# Tuning a minibinder against a Brevibacillus DsbA oxidoreductase

The target was a DsbA family oxidoreductase from Brevibacillus, a member of a family known for forming disulfide bonds in other proteins. Its binding site combined a helical surface, rich in nonpolar side chains, with neighboring loops that exposed backbone groups.

Target sequence: MVEKGEDFLVHIHIFQDIVCPWCRIGIASLQATLLEWQGEEINLHYHAYNLDPYLPIEGVSFQAYMGSLLGSKEQLSKTLEHVTTTGKEIGLRFCFDQIKIRSHPDLAQCLLKLTPLAQQTTMLETLHRAYFEQGLDIGNMEVLLQIANTFGLDTIEIEERLLSGELAVNLKSDYEIADHYEVKVVPFFVINQSLVVTGAQTSLTFLQALEKVASEE

Starting 64-residue minibinder: DNRKLYLAMSFLASFLPPSVSMVEDPNGIIHIISIDEANGYTTTVEWDARKERFLKIEFKKNER

Backbone model:
């Protein structure tokens, strides 16, 4: 009787900002590939990336922030329409008219890190829906505790840990790792420390990337 | 100093090497063309580095 050898694991490190709509799109495309993947076991590692490290902790007006960044209401409208159309083509809904606050992402990133590994993808999807579909401020403690409660997490413990700032070291570590890979834009994917996928790629691209990594074992 | 540009581009479009072209002209205008063949869109950007503002942002559907 021949014993089965050890399973090879694929590790995917995902640098993302929760308030980045292209991160939502790219991660959804990856998840579509993983749903059909029949190869090696896949372990996902979500790393924080902060697109705007100088954003006030309380967030800012979404319209004012994006308008200032893009230079005009026309350019903002075109940009939001483009993202909305692209997301719709893969089954994602964006309701940018519901967003009042450009959220500070750190507390949401910390909640993601406090979420058990097996639930982290679902937690991230829930945070994305809360922000992009419902227009909730995911930098707000009460919003985050309501989400944590729907996951069965101990909200008293979660609130204490989020307020303690204990995860600041974990965020800083992620930012330092991103600097090592020279991450300039997100989403940014590193597969088994060897294959880099940048941007909101399609599910076909991720399938090809996984097949390449598996063949090079 | 292109922090604001990179912040905006991470929101505006996926960077897909090698499908991204970025060239600064003699007037200090940075021209970016990002071709996303997988999603079927091309993003064209003109950025005035001296004034730190966008002169043009365009999204076009690729020909099939």
């Amino acid at each position: 009787m021949v014993e089965k050898g050890e399973d090879f694991l694929v590790h995917i490190h995902i640098f993302q900002d929760i308030v980045c709509p292209w991160c939502r799109i790219g991660i959804a495309s990856l998840q579509a590939t993983l749903l059909e993947w029949q190869g090696e076991e896949i372990n996902l590692h979500y790393h924080a990336y902060n697109l705007d490290p100088y954003l006030p902790i309380e967030g800012v007006s979404f319209q004012a922030y994006m308008g200032s960044l893009l230079g005009s209401k026309e350019q903002l409208s075109k940009t939001l329409e483009h993202v909305t159309t692209t997301g719709k083509e893969i089954g994602l809904r964006f309701c940018f008219d519901q967003i009042k606050i450009r959220s500070h992402p750190d507390l949401a990133q910390c909640l993601l890190k406090l979420t058990p590994l097996a639930q982290q993808t679902t937690m991230l999807e829930t945070l994305h829906r809360a922000y992009f579909e419902q227009g909730l401020d995911i930098g707000n403690m009460e919003v985050l505790l309501q989400i944590a409660n729907t996951f069965g997490l101990d909200t008293i413990e979660i609130e204490e840990r989020l307020l303690s700032g204990e995860l600041a070291v974990n965020l800083k570590s992620d930012y330092e790792i991103a600097d090592h890979y020279e991450v300039k834009v997100v989403p940014f994917f590193v597969i088994n420390q060897s294959l880099v996928v940048t941007g909101a790629q399609t599910s076909l691209t991720f399938l090809q990337a996984l097949e390449k990594v598996a063949s090079e074992e | 100093d292109n922090r604001k540009l990179y912040l905006a581009m991470s929101f505006l479009a996926s960077f897909l090497p090698p499908s991204v072209s970025m060239v600064e002209d003699p007037n200090g205008i940075i021209h970016i063309i990002s071709i996303d063949e997988a999603n079927g869109y091309t993003t064209t950007v003109e950025w005035d580095a001296r004034k730190e503002r966008f002169l043009k942002i365009e999204f076009k559907k690729n020909e099939r």

All structures and binding effects described here were computational predictions, not laboratory measurements.

In the starting model, the binder's helix lay against target residues including Pro21, Leu51, Met66 and Leu69. Its fourth strand ran past the target's Leu70, Gln75, Thr79 and His82, and one of its loops reached the target's Ala200 and Thr202. Each mutant was made from, and compared with, the baseline, meaning the best design up to that point.

## The loop after the helix

S14I was predicted to strengthen binding and became the baseline. Ser14, just past the binder's helix, had only grazed the target's Trp22, Gly199 and Ala200, and isoleucine merely brushed the target's Val185. The new interactions appeared elsewhere: binder Tyr6 met target Lys184, binder Ala13 met target Trp22, and binder Ser10 formed a hydrogen bond to the backbone of target Val186. The branched side chain may therefore have helped indirectly, by altering how the helix sat.

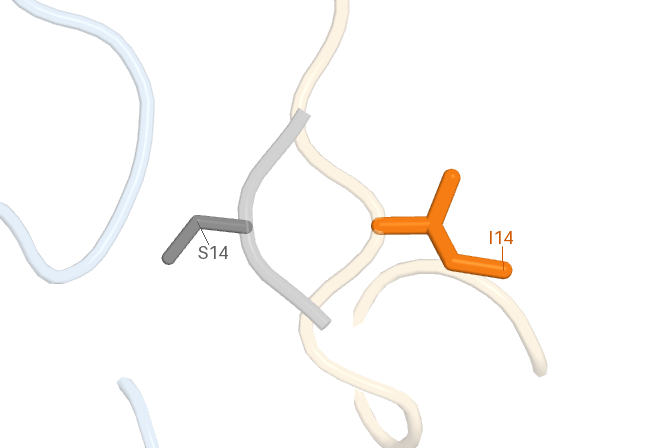
S14I with the old binder laid onto the new pose, the old side chain gray and the new one orange; target residues, blue in close-ups, are too distant to be drawn here. Here and below, any dashes link polar atoms that lie close in one sampled model; the description keeps to bonds found in a majority of the models.

## The fourth strand, the helix and nearby loops

F59Y was predicted to weaken binding greatly. On the binder's fourth strand, Phe59 had rested against the target's Lys78, Thr79 and His82, whereas the mutant could not be placed reliably. Tyrosine adds only a hydroxyl, which may have lacked room or a hydrogen-bonding partner there.

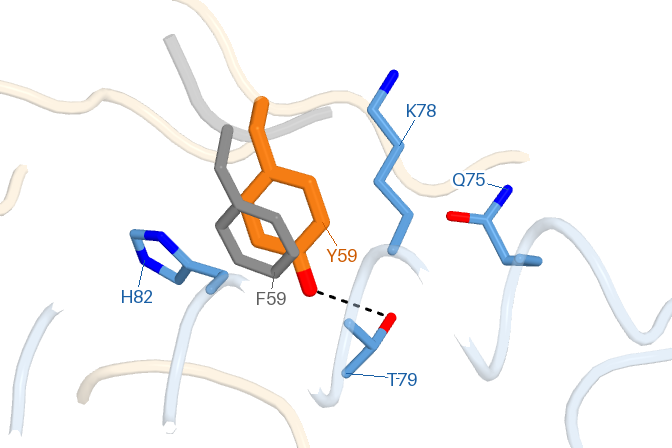
F59Y beside target residues Gln75, Lys78, Thr79 and His82.

For F54M, on the same strand, the prediction was much weaker binding. The binder's Phe54 had leaned on target Leu70, and methionine gave no trustworthy model of the complex. Both side chains are nonpolar, so that contact alone did not explain the loss.

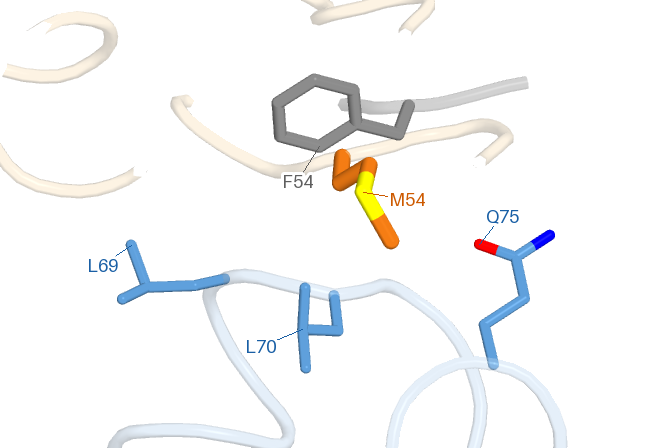
F54M with target residues Leu69, Leu70 and Gln75.

I57N sharply weakened predicted binding. Ile57, also on the binder's fourth strand, had nestled against the target's Leu70 and Gln75, with a hydrogen bond from its backbone to target Lys78. The mutant's position on the target was uncertain, but a polar amide was plausibly a poor substitute for hydrocarbon next to a leucine.

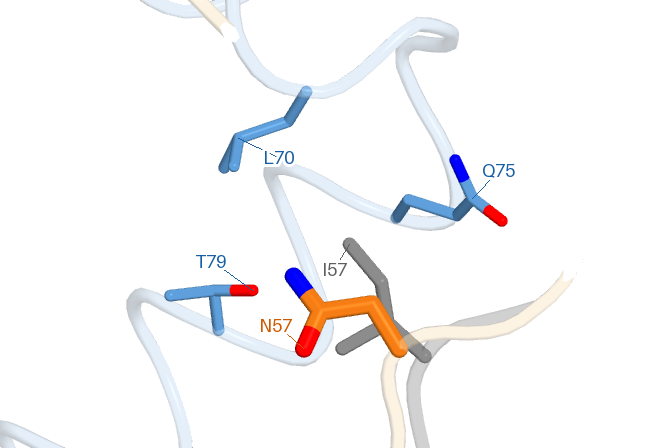
I57N laid onto the earlier design's pose, near target residues Leu70, Gln75 and Thr79.

Together, F11I and F54V were predicted to weaken binding severely. Phe11 had reached from the binder's helix into the target's Pro21, Met66, Leu70, Thr79 and Leu80, while its backbone hydrogen-bonded to target Trp22. Binder Phe54 had also touched target Leu70. Replacing both rings with smaller, branched side chains left no dependable pose, and this mutant could not separate their effects.

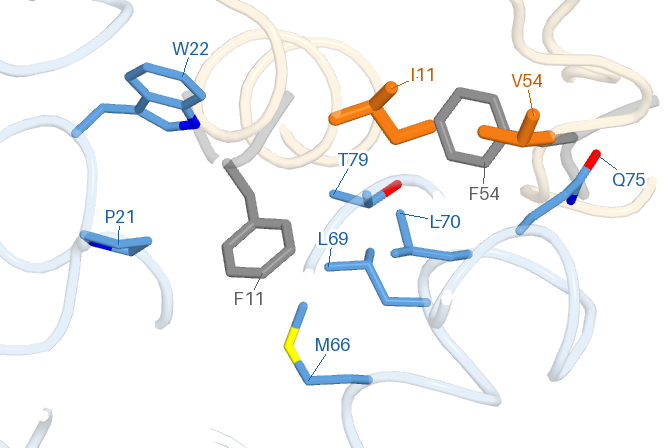
F11I and F54V laid onto the earlier design's pose, with target residues including Pro21, Trp22, Met66 and Leu70.

Pairing L16D with Y41L was predicted to weaken binding. The binder's loop residue Leu16 had lain against the target's Lys184 and Val185, but aspartate only skimmed target Thr198. On the binder's third strand, Leu41 kept the contact that tyrosine had made with target His82. Lost nonpolar packing at position 16 was a possible cause, although neither change was tested alone.

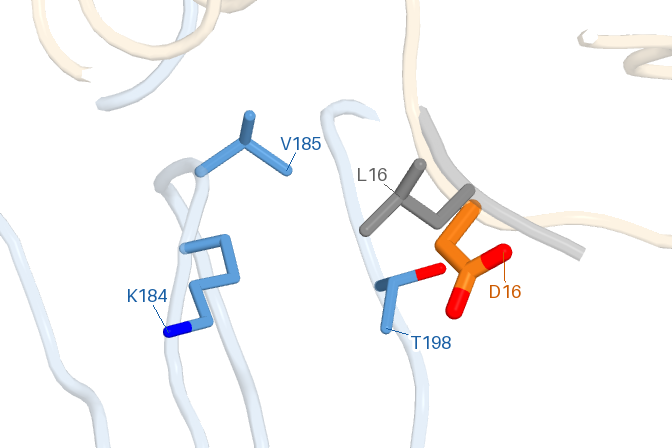
L16D near target residues Lys184, Val185 and Thr198.

The mutant carrying F11M and L12F was expected to bind far more weakly. In the baseline helix, Phe11 had filled the space between the target's Pro21, Met66 and Leu80, and its neighbor Leu12 had touched the target's Leu70 and Thr79. No convincing bound arrangement emerged for the mutant. Both positions stayed nonpolar, which suggested that shape mattered at one or both.

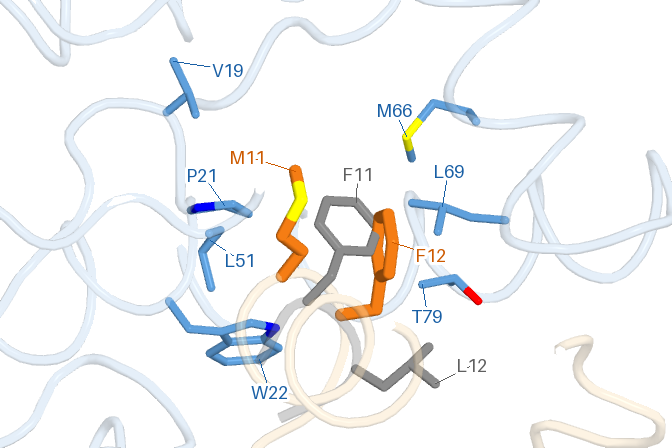
F11M and L12F among target residues including Pro21, Trp22, Met66 and Thr79.

F15H left predicted binding about the same and was not kept. In the loop after the binder's helix, Phe15 had contacted the target's Trp22, Pro187, Thr198, Gly199 and Ala200. The smaller, more polar histidine retained only Thr198 and Gly199, so the phenyl ring's wider reach apparently brought little net benefit.

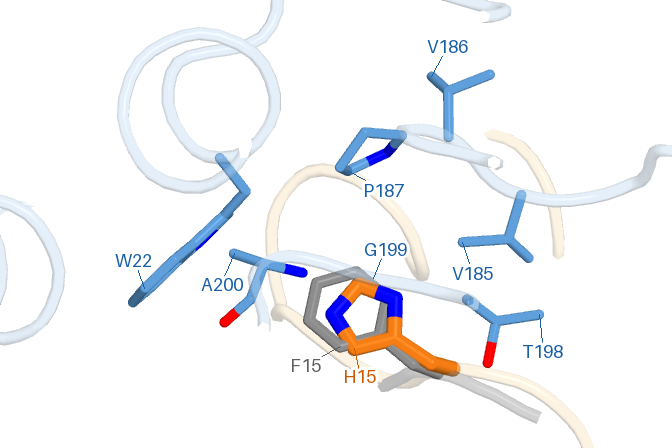
F15H with target residues including Trp22, Pro187, Thr198 and Gly199.

A38H made no appreciable difference to predicted binding, and the baseline stood. The binder's loop residue Ala38 had sat against target Thr202, whereas histidine only brushed that residue and target Thr205. Binder Phe15 also lost touch with target Pro187, at no evident cost.

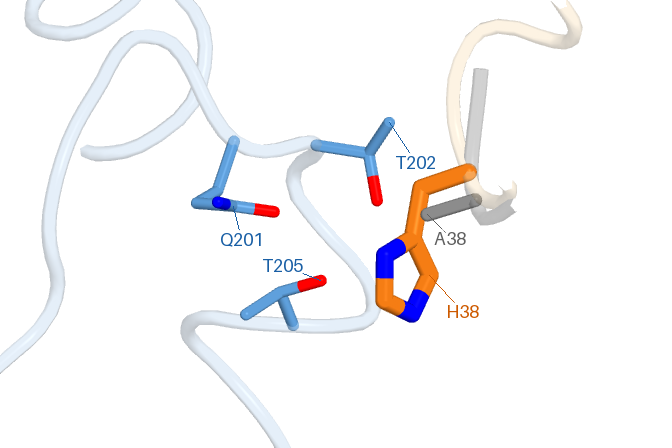
A38H beside target residues Gln201, Thr202 and Thr205.

On its own, F54V was predicted to weaken binding drastically. As with methionine, replacing the binder ring that had met target Leu70 left the complex without a reliable structure. This change was thus enough to account for the earlier result with F11I and F54V, leaving the effect of F11I unknown.

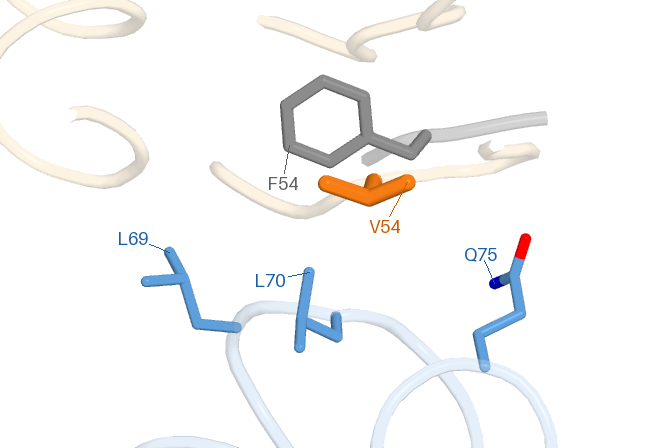
F54V near target residues Leu69, Leu70 and Gln75.

The combination of F15P and F54A was predicted to strengthen binding greatly, and both changes joined S14I in the baseline. Binder Pro15 gave up the ring's broad contacts and only grazed the target's Val185 and Thr198. Binder Ala54 still touched target Leu70 and now shared a backbone-to-backbone hydrogen bond with target Leu69. The binder's Trp47 and Arg53 also reached Leu69, and its Tyr6 met target Val185, though its Ile57 lost the hydrogen bond to target Lys78.

Alanine may have let the strand approach more closely than phenylalanine, methionine or valine allowed, while proline may have stiffened the loop. Neither change could be credited separately, and alanine might have been tolerated only alongside the proline.

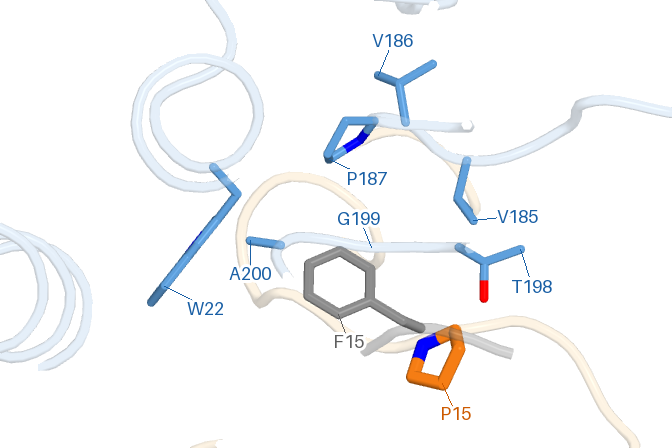
F15P with target residues including Trp22, Val185, Pro187 and Thr198.

Against this baseline, F59V was predicted to weaken binding. The binder's Phe59 had pressed against the target's Thr79 and His82, but valine made no lasting contact, probably because it was too short. Taken with the tyrosine result, this suggested a need for a large side chain without a polar tip.

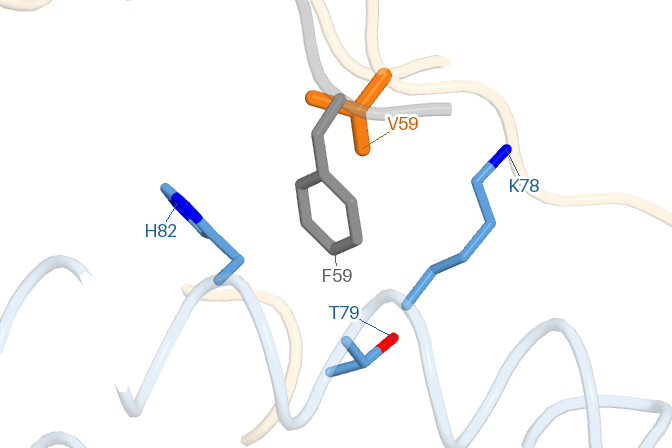
F59V beside target residues Lys78, Thr79 and His82.

## The amino terminus and the edge of the site

With R3Y and R53K, predicted binding was essentially unchanged, so neither was carried forward. Early in the binder's helix, Arg3 had touched target Pro53, and tyrosine extended this to the target's Asp52 and Tyr54. On the binder's fourth strand, Lys53 preserved arginine's positive charge and its contact with target Leu69. Either the added packing mattered little or the two changes offset each other.

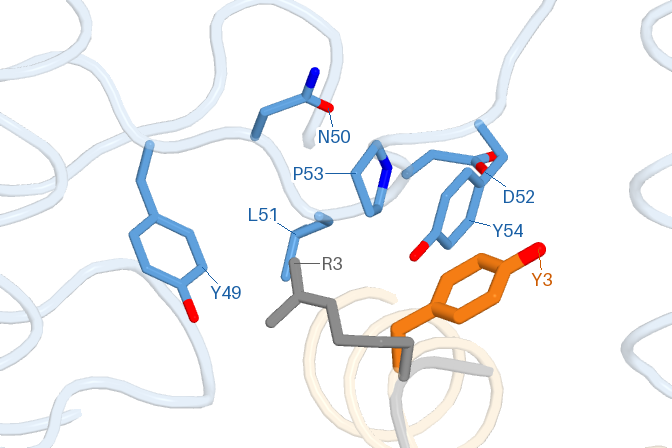
R3Y alongside target residues including Asp52, Pro53 and Tyr54.

D1E was predicted to be roughly neutral for binding and was set aside. Neither aspartate nor the longer glutamate engaged the target steadily from the binder's amino terminus, and the charge stayed the same. Binder Leu12 lost its contact with target Leu70, with no apparent penalty.

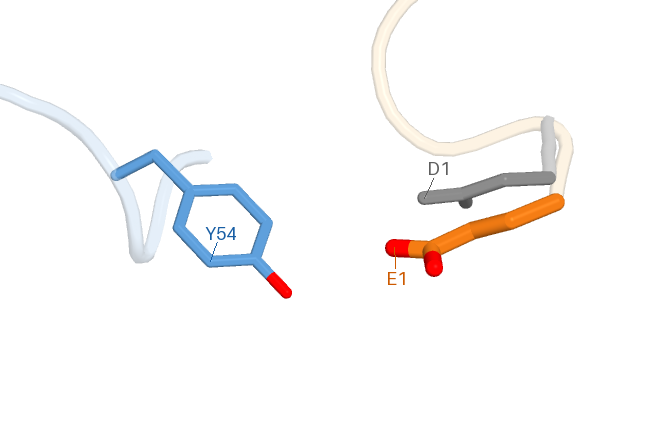
D1E with target residue Tyr54.

## The loop before the third strand

N39R was predicted to strengthen binding and entered the baseline. The binder's Asn39 had formed a hydrogen bond to the backbone of target Ala200. Arginine kept that bond and also lay against the target's Thr86 and Thr202, so its length probably let it combine packing with a polar interaction. Elsewhere, binder Arg53 gained hydrogen bonds to the backbones of the target's Ser68 and Gly71, which may have contributed, while binder Leu12 lost contact with target Leu70.

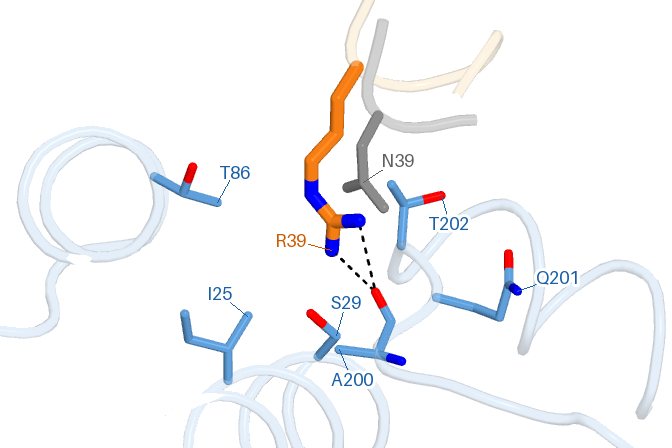
N39R among target residues including Thr86, Ala200 and Thr202.

A38Y had little effect on predicted binding and was not adopted. Binder Ala38 had only skimmed target Thr202 in this baseline, whereas tyrosine settled against the target's Thr202 and Leu204. As with histidine, a larger side chain brought no clear advantage, perhaps because this position was peripheral.

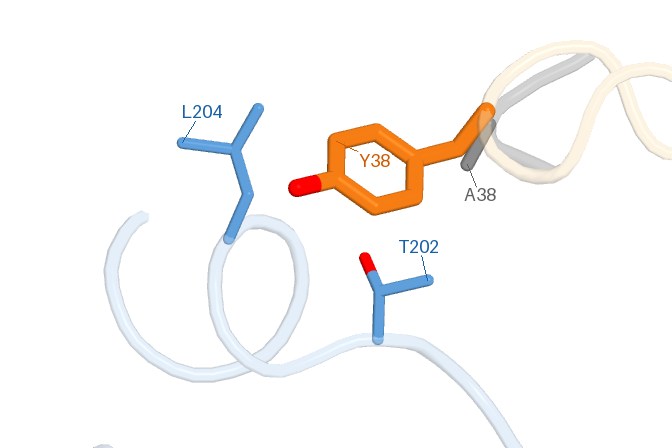
A38Y next to target residues Thr202 and Leu204.

## The whole interface

The best design overall carried S14I, F15P, N39R and F54A. It was predicted to bind far more strongly than the starting design, and its interface was modelled with confidence.

Final sequence: DNRKLYLAMSFLAIPLPPSVSMVEDPNGIIHIISIDEARGYTTTVEWDARKERALKIEFKKNER

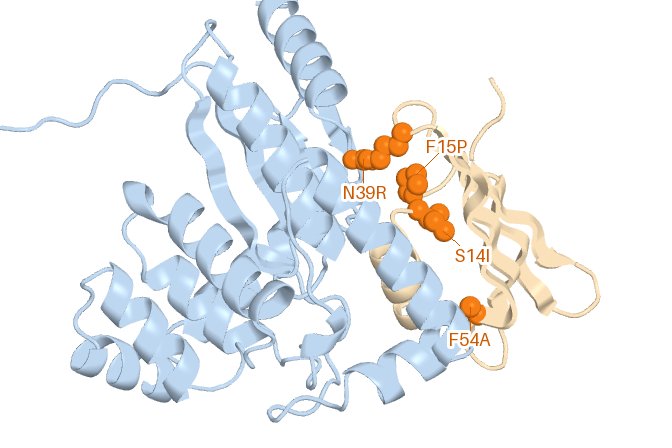
The final complex, with the target pale blue, the binder pale orange and the side chains that differ from the start as orange spheres.

The predictions favored a nonpolar center, with binder Phe11 among the target's Pro21, Phe62, Met66 and Leu80, binder Leu12 on target Thr79, and binder Leu16 on the target's Lys184 and Val185. These binder positions were changed only in double mutants, so their individual needs remained uncertain. The evidence was more direct on the binder's fourth strand, which favored nonpolar Ile57 against target Leu70 and aromatic Phe59 against the target's Thr79 and His82.

Around that center, the models preferred a binder with isoleucine at 14, a long arginine at 39 reaching the target's backbone, and proline at 15 paired with a small alanine at 54. Binder positions 1, 3, 38 and 53 tolerated the changes tried without benefiting. The predictions argued against asparagine at 57, tyrosine or valine at 59, and methionine or valine at 54, at least while phenylalanine occupied position 15.